A tyrosine stands out on an exposed strand of this target, a serine/threonine protein kinase from Streptomyces, beside a patch of phenylalanines. The starting design, an 80-residue minibinder, pairs one of its strands with that strand and lays a loop and a helix alongside. All structures and binding changes here come from a computational model judging predicted interfaces, not from measurement.

Target sequence: MTFGAAGDDRTLAITYSKRVGPDPVAVWRDEVEPNLEQSGDYRRIGEIRATTYQGREAADMEWTADVDGTRVHTFGRGFLLGEGRSFSLRWTTPDADWEDKANQEALRAFLKTFRPGSG

Starting binder, the initial working design: LKAELKLKPINKNKAILEFSLEGGKLGPVPVKNLTITISEDGKTITLKGKDYTLTMVIEEFKDHVNIIFKGDLDPFLKFQ

In silico complex, binder last:
């Protein structure tokens, strides 16, 4: 039976910002995480990890939280465009579904498919 | 704010869909039988295809904008 398939609880979010600092790790830690900590039972998973995304300075953060009575799990990658501009990409599923192959494939496709604008 | 949802028809049943935000892009991807509905305030956009529904919500703030896609994300993710 397909009881849990009636609604799709997954979200894909893109944030564009004009005013971030120059260190993508610090952006997650100092500018974003304080607001996330106001969510129910917020928990960061592991370290915020510096990385490179399509040739740009980036950082990844992963967390769980209670949102509207549902435990959700999010992976986020933020990356800098220069001059205080940035994107972040966030993939959220119910925590119980995070390890499903389809959901992990969707995250990888999201990160592979997004193009940050080369004109 | 430079956010665009582009639909380029191929024929009566098929089109190419692309989303862009300040130069960042998802797509282009082929879609079939797509219907687009926009809420009265212009901030919720529903994309309905043959076997899926996708909602796009726009949240504008002073220094940033969020675009939130909810529902069946196959239009952008399945054909990679």
């Amino acid at each position: 039976m397909t009881f849990g398939a009636a609604g799709d609880d997954r979200t894909l979010a893109i944030t564009y910002s004009k005013r971030v600092g120059p260190d993508p790790v610090a952006v997650w830690r100092d500018e974003v995480e304080p607001n996330l900590e106001q969510s129910g039972d917020y928990r960061r998973i592991g370290e915020i990890r510096a990385t490179t995304y399509q040739g740009r300075e980036a950082a990844d953060m992963e967390w769980t939280a209670d949102v509207d009575g549902t435990r959700v799990h999010t992976f986020g990658r933020g990356f800098l465009l220069g001059e205080g501009r940035s994107f972040s990409l966030r993939w959220t599923t119910p925590d119980a579904d995070w390890e499903d192959k389809a959901n992990q494939e969707a995250l990888r496709a999201f990160l592979k498919t997004f193009r940050p604008g080369s004109g | 704010l430079k956010a665009e949802l582009k639909l380029k028809p191929i024929n009566k049943n098929k089109a190419i869909l692309e989303f862009s935000l300040e130069g960042g892009k998802l797509g282009p991807v082929p879609v079939k039988n797509l219907t687009i509905t926009i809420s009265e305030d212009g901030k919720t956009i529903t994309l309905k295809g043959k076997d899926y529904t996708l909602t796009m919500v726009i949240e504008e703030f002073k220094d940033h904008v969020n675009i939130i896609f909810k529902g069946d994300l196959d239009p952008f993710l399945k054909f990679q």

The first mutant changes the binder at L26Y, N66Q and I67Y. Leu26 rests against target Ile14 and Phe114, Asn66 hydrogen-bonds to target Thr15, and Ile67 pairs backbones with Ile14. Predicted affinity is far lower. No reliable bound structure emerges; perhaps two tyrosines are too bulky here.

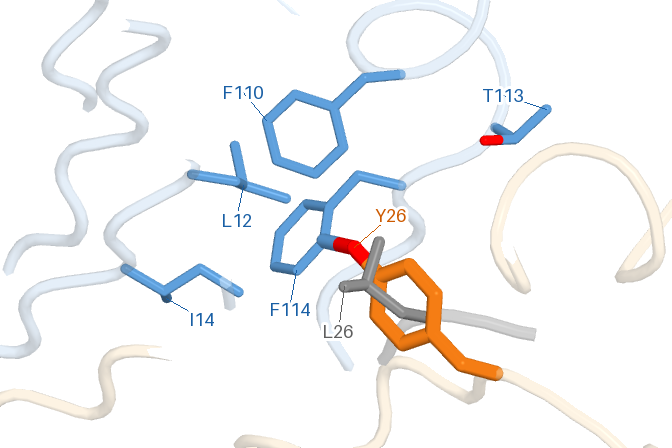
L26Y near target Ile14, Phe110 and Phe114, with the old side chain gray, the new one orange and target residues blue. Each close-up shows one of several predicted models, with close polar atoms joined by dashes; some don't hold up in repeat predictions, and the text doesn't count them.

The next mutant pairs G24E with D63S. Gly24 grazes target Phe87 and Phe114 through Gly117, while Asp63 makes backbone hydrogen bonds with target Ser17 and Lys18 and touches Arg19. The pair is predicted to weaken binding greatly. The binder cannot be placed with confidence, though a charge beside phenylalanines is a plausible cost.

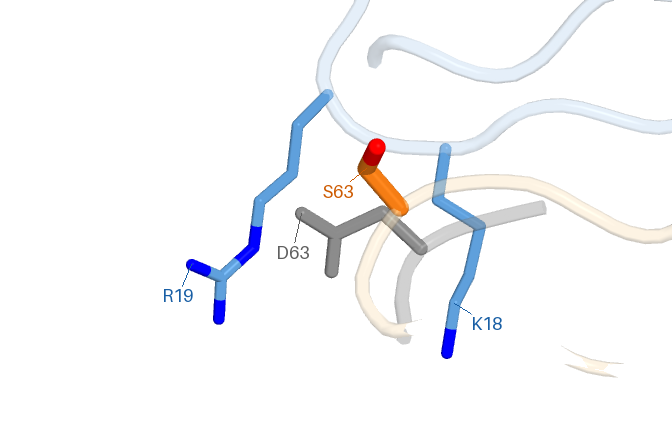
D63S beside target Lys18 and Arg19.

L26M and D72P replace the leucine on target Ile14 and Phe114 and an aspartate that brushes target Asp8. This mutant is a much poorer predicted binder. Its contacts are uncertain, so neither methionine's flexibility nor proline's rigidity can be singled out.

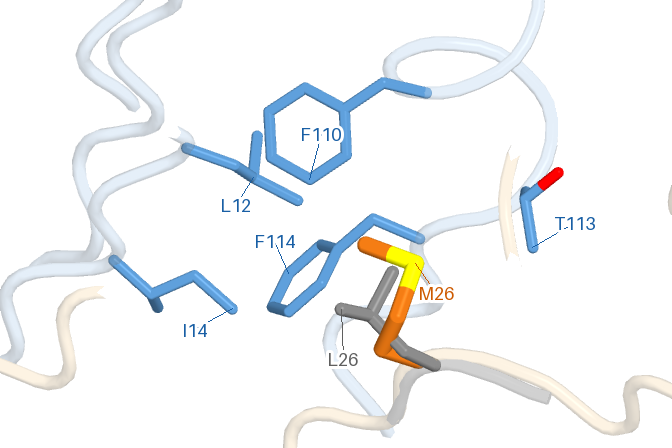
L26M among target Ile14, Phe110 and Phe114.

L21A, G23K and G24I fall in one binder loop. Leu21 lies on target Tyr16 and Phe87, Gly23 bonds to the backbone of target Gly117, and Gly24 skims the phenylalanines. The changes are expected to hurt badly. No dependable arrangement results, possibly because they remove hydrophobic contact while crowding the loop.

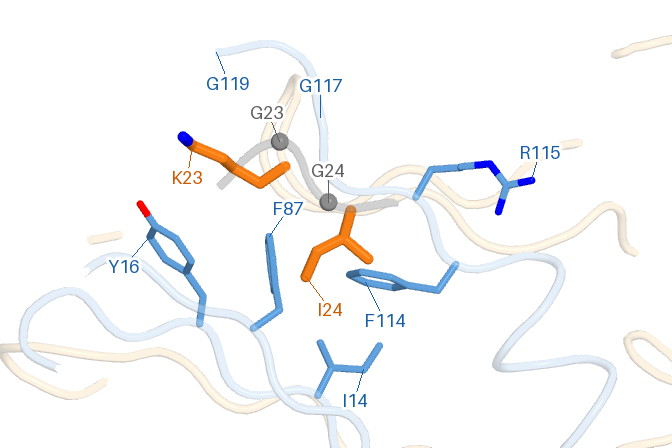
G23K and G24I near target Phe87, Phe114 and Gly117.

F19V, K25E and Q80V span the interface. Phe19 touches target Ile14, Lys25 bonds to the backbone of target Arg115, and Gln80 meets target Ala109. The mutant is inferior by the score. Its placement is uncertain, but valine may cover Ile14 less well than a ring does.

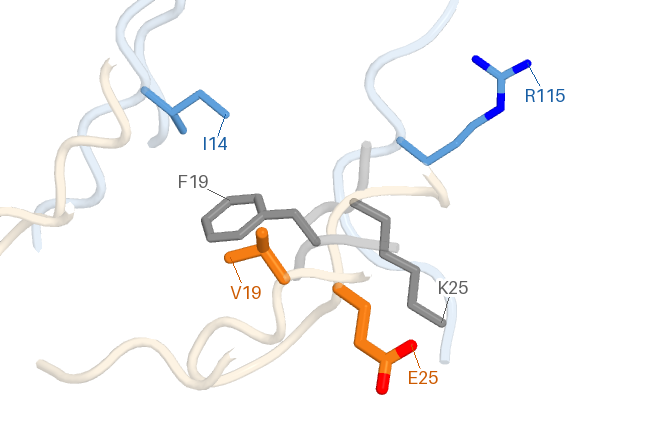
K25E and F19V, laid onto the earlier design's pose, with target Ile14 and Arg115.

K25W and L77M alter that same lysine and a helix leucine nestled among target Leu12, Ala106, Ala109 and Phe110. Predicted affinity is much lower. There are no trustworthy new contacts to explain the drop.

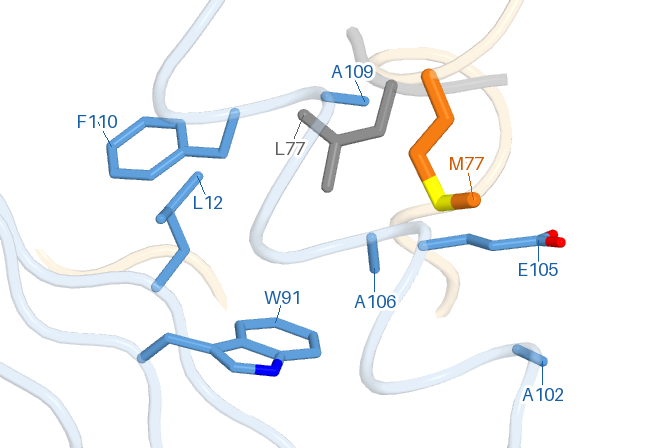
L77M with target Leu12, Trp91, Ala106 and Phe110.

G71Y and D72K change two residues that brush target Asp8, with Gly71 also near target Arg10. They are predicted to weaken binding sharply. The bound geometry is unresolved; one possibility is that this loop needs a backbone shape that glycine adopts easily.

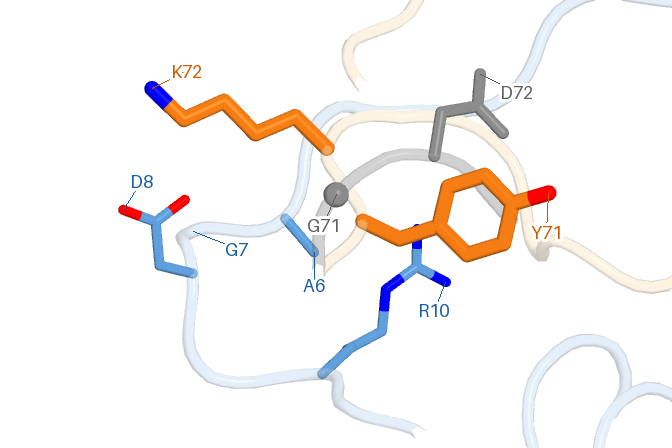
G71Y and D72K beside target Asp8 and Arg10.

In the mutant with L21M and V65T, the old leucine contacts target Tyr16 and Phe87, and the old valine pairs backbones with Tyr16. It is far inferior by the score. Again no convincing complex forms, suggesting that leucine's shape or valine's nonpolar surface matters.

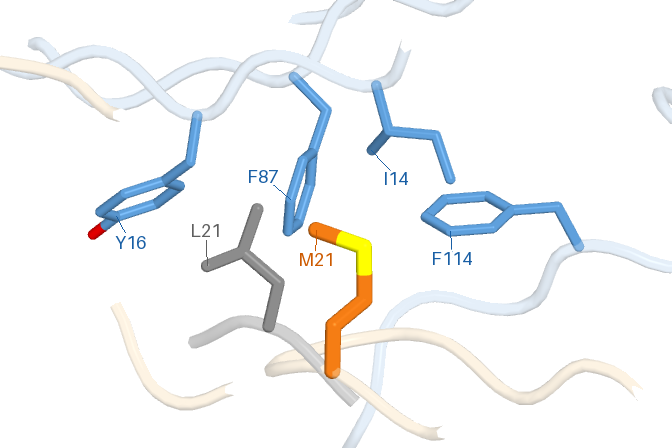
L21M near target Tyr16 and Phe87.

V31T and K78T change a loop residue and a helix residue, neither in steady contact with the target. This mutant is a better predicted binder and becomes the working design. The threonines make no steady contact either. Elsewhere, binder Leu1 meets target Tyr16, binder Glu22 hydrogen-bonds to that tyrosine, and binder Phe19 reaches target Phe114, while binder Leu77 leaves target Leu12. The benefit is probably indirect, arising from how the binder settles.

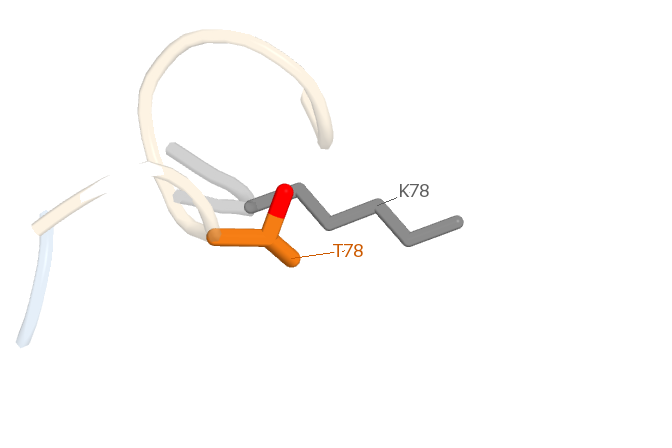
K78T, with no target residue close enough to draw.

G23P, G24V and F69I follow. Gly23 bonds to target Gly117, Gly24 skims target Phe87, and Phe69 pairs backbones with target Leu12 while covering Leu12 and Ile14. The set is expected to hurt greatly. Pro23 keeps its bond and Val24 gains contact with both target Phe87 and Phe114, but Ile69 loses Ile14. The binder helix also loses its salt bridge to target Arg10 and contacts with target Thr11 and Phe110. These losses may outweigh the loop's gains.

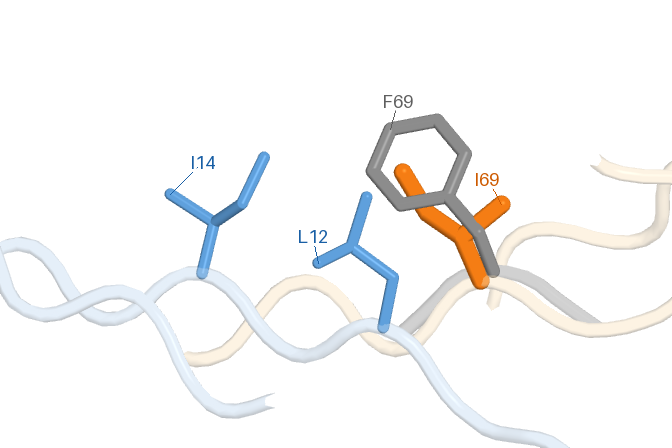
F69I against target Leu12 and Ile14.

G24A and I68V change that same glycine and an isoleucine now only brushing target Thr11 through Ala13. They are predicted to strengthen binding, and both join the working design. Ala24 settles against target Phe87, Phe114 and Pro116, while Val68 stays peripheral. A methyl group on a hydrophobic patch is the likelier explanation, although neither change is tested alone and other contacts with target Phe110 and Phe114 are lost.

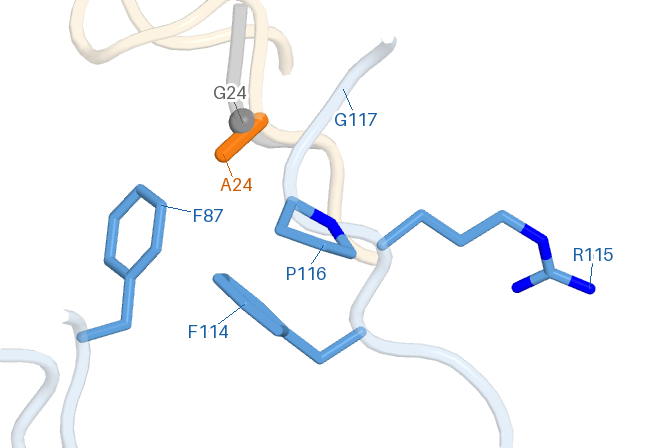
G24A beside target Phe87, Phe114 and Pro116.

A24L and H64S replace the new alanine on that patch and a histidine lying across target Thr15 and Ser17. Predicted affinity is about the same, so the working design stays. Leu24 keeps the phenylalanines and reaches target Ile14, Ser64 touches only Ser17, and binder Lys25 loses its backbone bond to target Arg115. Gains and losses may cancel, but position 24 seems able to hold a larger side chain.

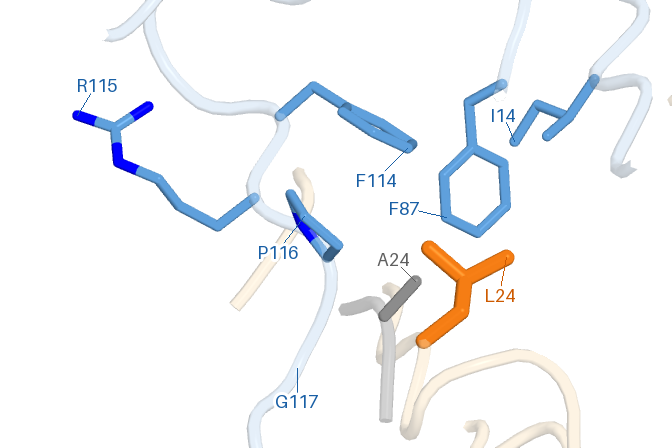
A24L with target Ile14, Phe87 and Phe114.

Another mutant combines L21I, A24P and K70S. Leu21 spans target Tyr16 and Phe87, Ala24 sits on the patch, and Lys70 leans on target Thr11. It is a far poorer predicted binder. Ile21 loses Phe87, Pro24 loses target Pro116, and Ser70 scarcely reaches Thr11. Side chains that branch near the backbone or close onto it may fit this loop badly, though the shortened lysine could also matter.

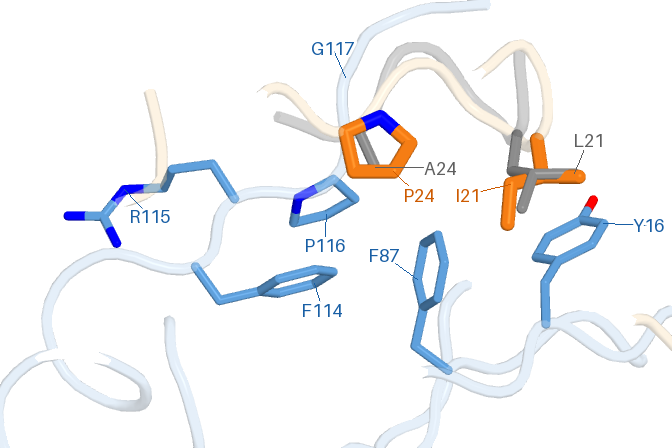
A24P and L21I near target Tyr16, Phe87 and Phe114.

E59D, H64F and D74E come together. Glu59 has no steady target contact, His64 covers target Thr15 and Ser17, and Asp74 forms a salt bridge with target Arg10. Predicted affinity is higher, and the working design takes all three. Phe64 touches only Ser17, while Glu74 trades the bridge for contact with target Ala102, near the like charge of target Glu105. These contacts do not explain the gain. It may come from the binder loop, where Glu22, Leu26 and Gly27 newly engage target Gly117, Thr113 and Arg115, respectively.

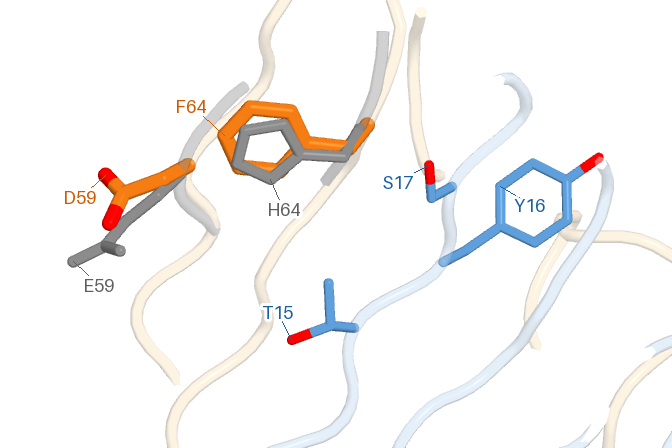
H64F and E59D with target Thr15, Tyr16 and Ser17.

L21A and E22D shorten two neighbors that both touch target Tyr16 and Phe87. Glu22 also hydrogen-bonds to target Tyr16 and Gly117, touches Leu81 and forms a salt bridge with Arg85. The pair is predicted to weaken binding severely. Each new residue merely rests on Tyr16. Aspartate preserves the charge but apparently lacks the reach, and alanine offers little hydrophobic surface.

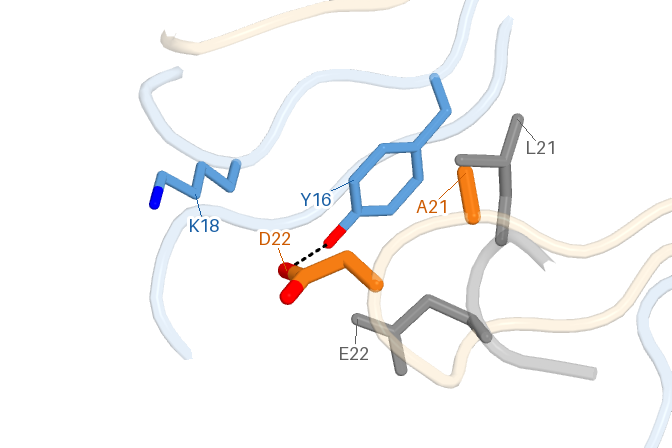
E22D and L21A, with the old binder laid onto the new pose, near target Tyr16 and Lys18.

E22V, D63L and D72N remove three negative charges. Glu22 holds the network just described, Asp63 bonds to the backbone of target Lys18 and bridges to target Arg19, and Asp72 grazes target Ala5 through Gly7. The mutant is inferior by the score. The binder shifts: Val22 touches target Tyr16 and Phe87, Leu63 pairs with Tyr16, and Asn72 has no steady contact. Losing both salt bridges may let it slide.

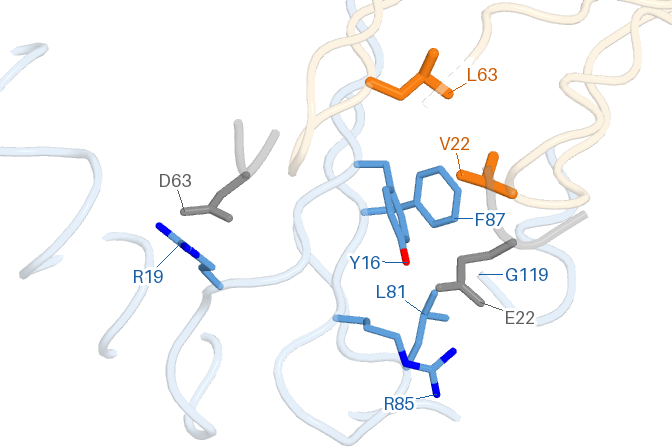
E22V and D63L among target Tyr16, Arg19, Arg85 and Phe87.

The best design overall carries G24A, V31T, E59D, H64F, I68V, D74E and K78T. It is a far better predicted binder than the start, with a confidently modelled interface.

Final sequence: LKAELKLKPINKNKAILEFSLEGAKLGPVPTKNLTITISEDGKTITLKGKDYTLTMVIDEFKDFVNIVFKGDLEPFLTFQ

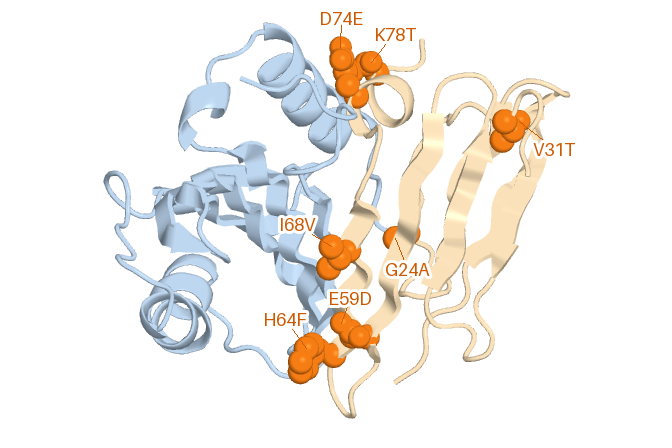
The final complex, with the target pale blue, the binder pale orange and side chains that differ from the start as orange spheres.

The predictions favor a binder strand whose Val65, Ile67 and Phe69 pair backbones with target Tyr16, Ile14 and Leu12, with the ring at 69 covering Leu12 and Ile14. In the binder loop, they favor leucines at 21 and 26 and alanine at 24 against the target's aromatic residues, with leucine apparently tolerated at 24. Glutamate at 22 and aspartate at 63 suit target Arg85 and Arg19, while helix leucines at 73 and 77 cover target Trp91 and Phe110.

Because every mutant combines changes, the warnings are tentative. The predictions disfavor replacing binder Leu21 or Leu26, shortening Glu22, removing Asp63's charge, giving up Gly23, or putting glutamate, valine, isoleucine or proline at 24.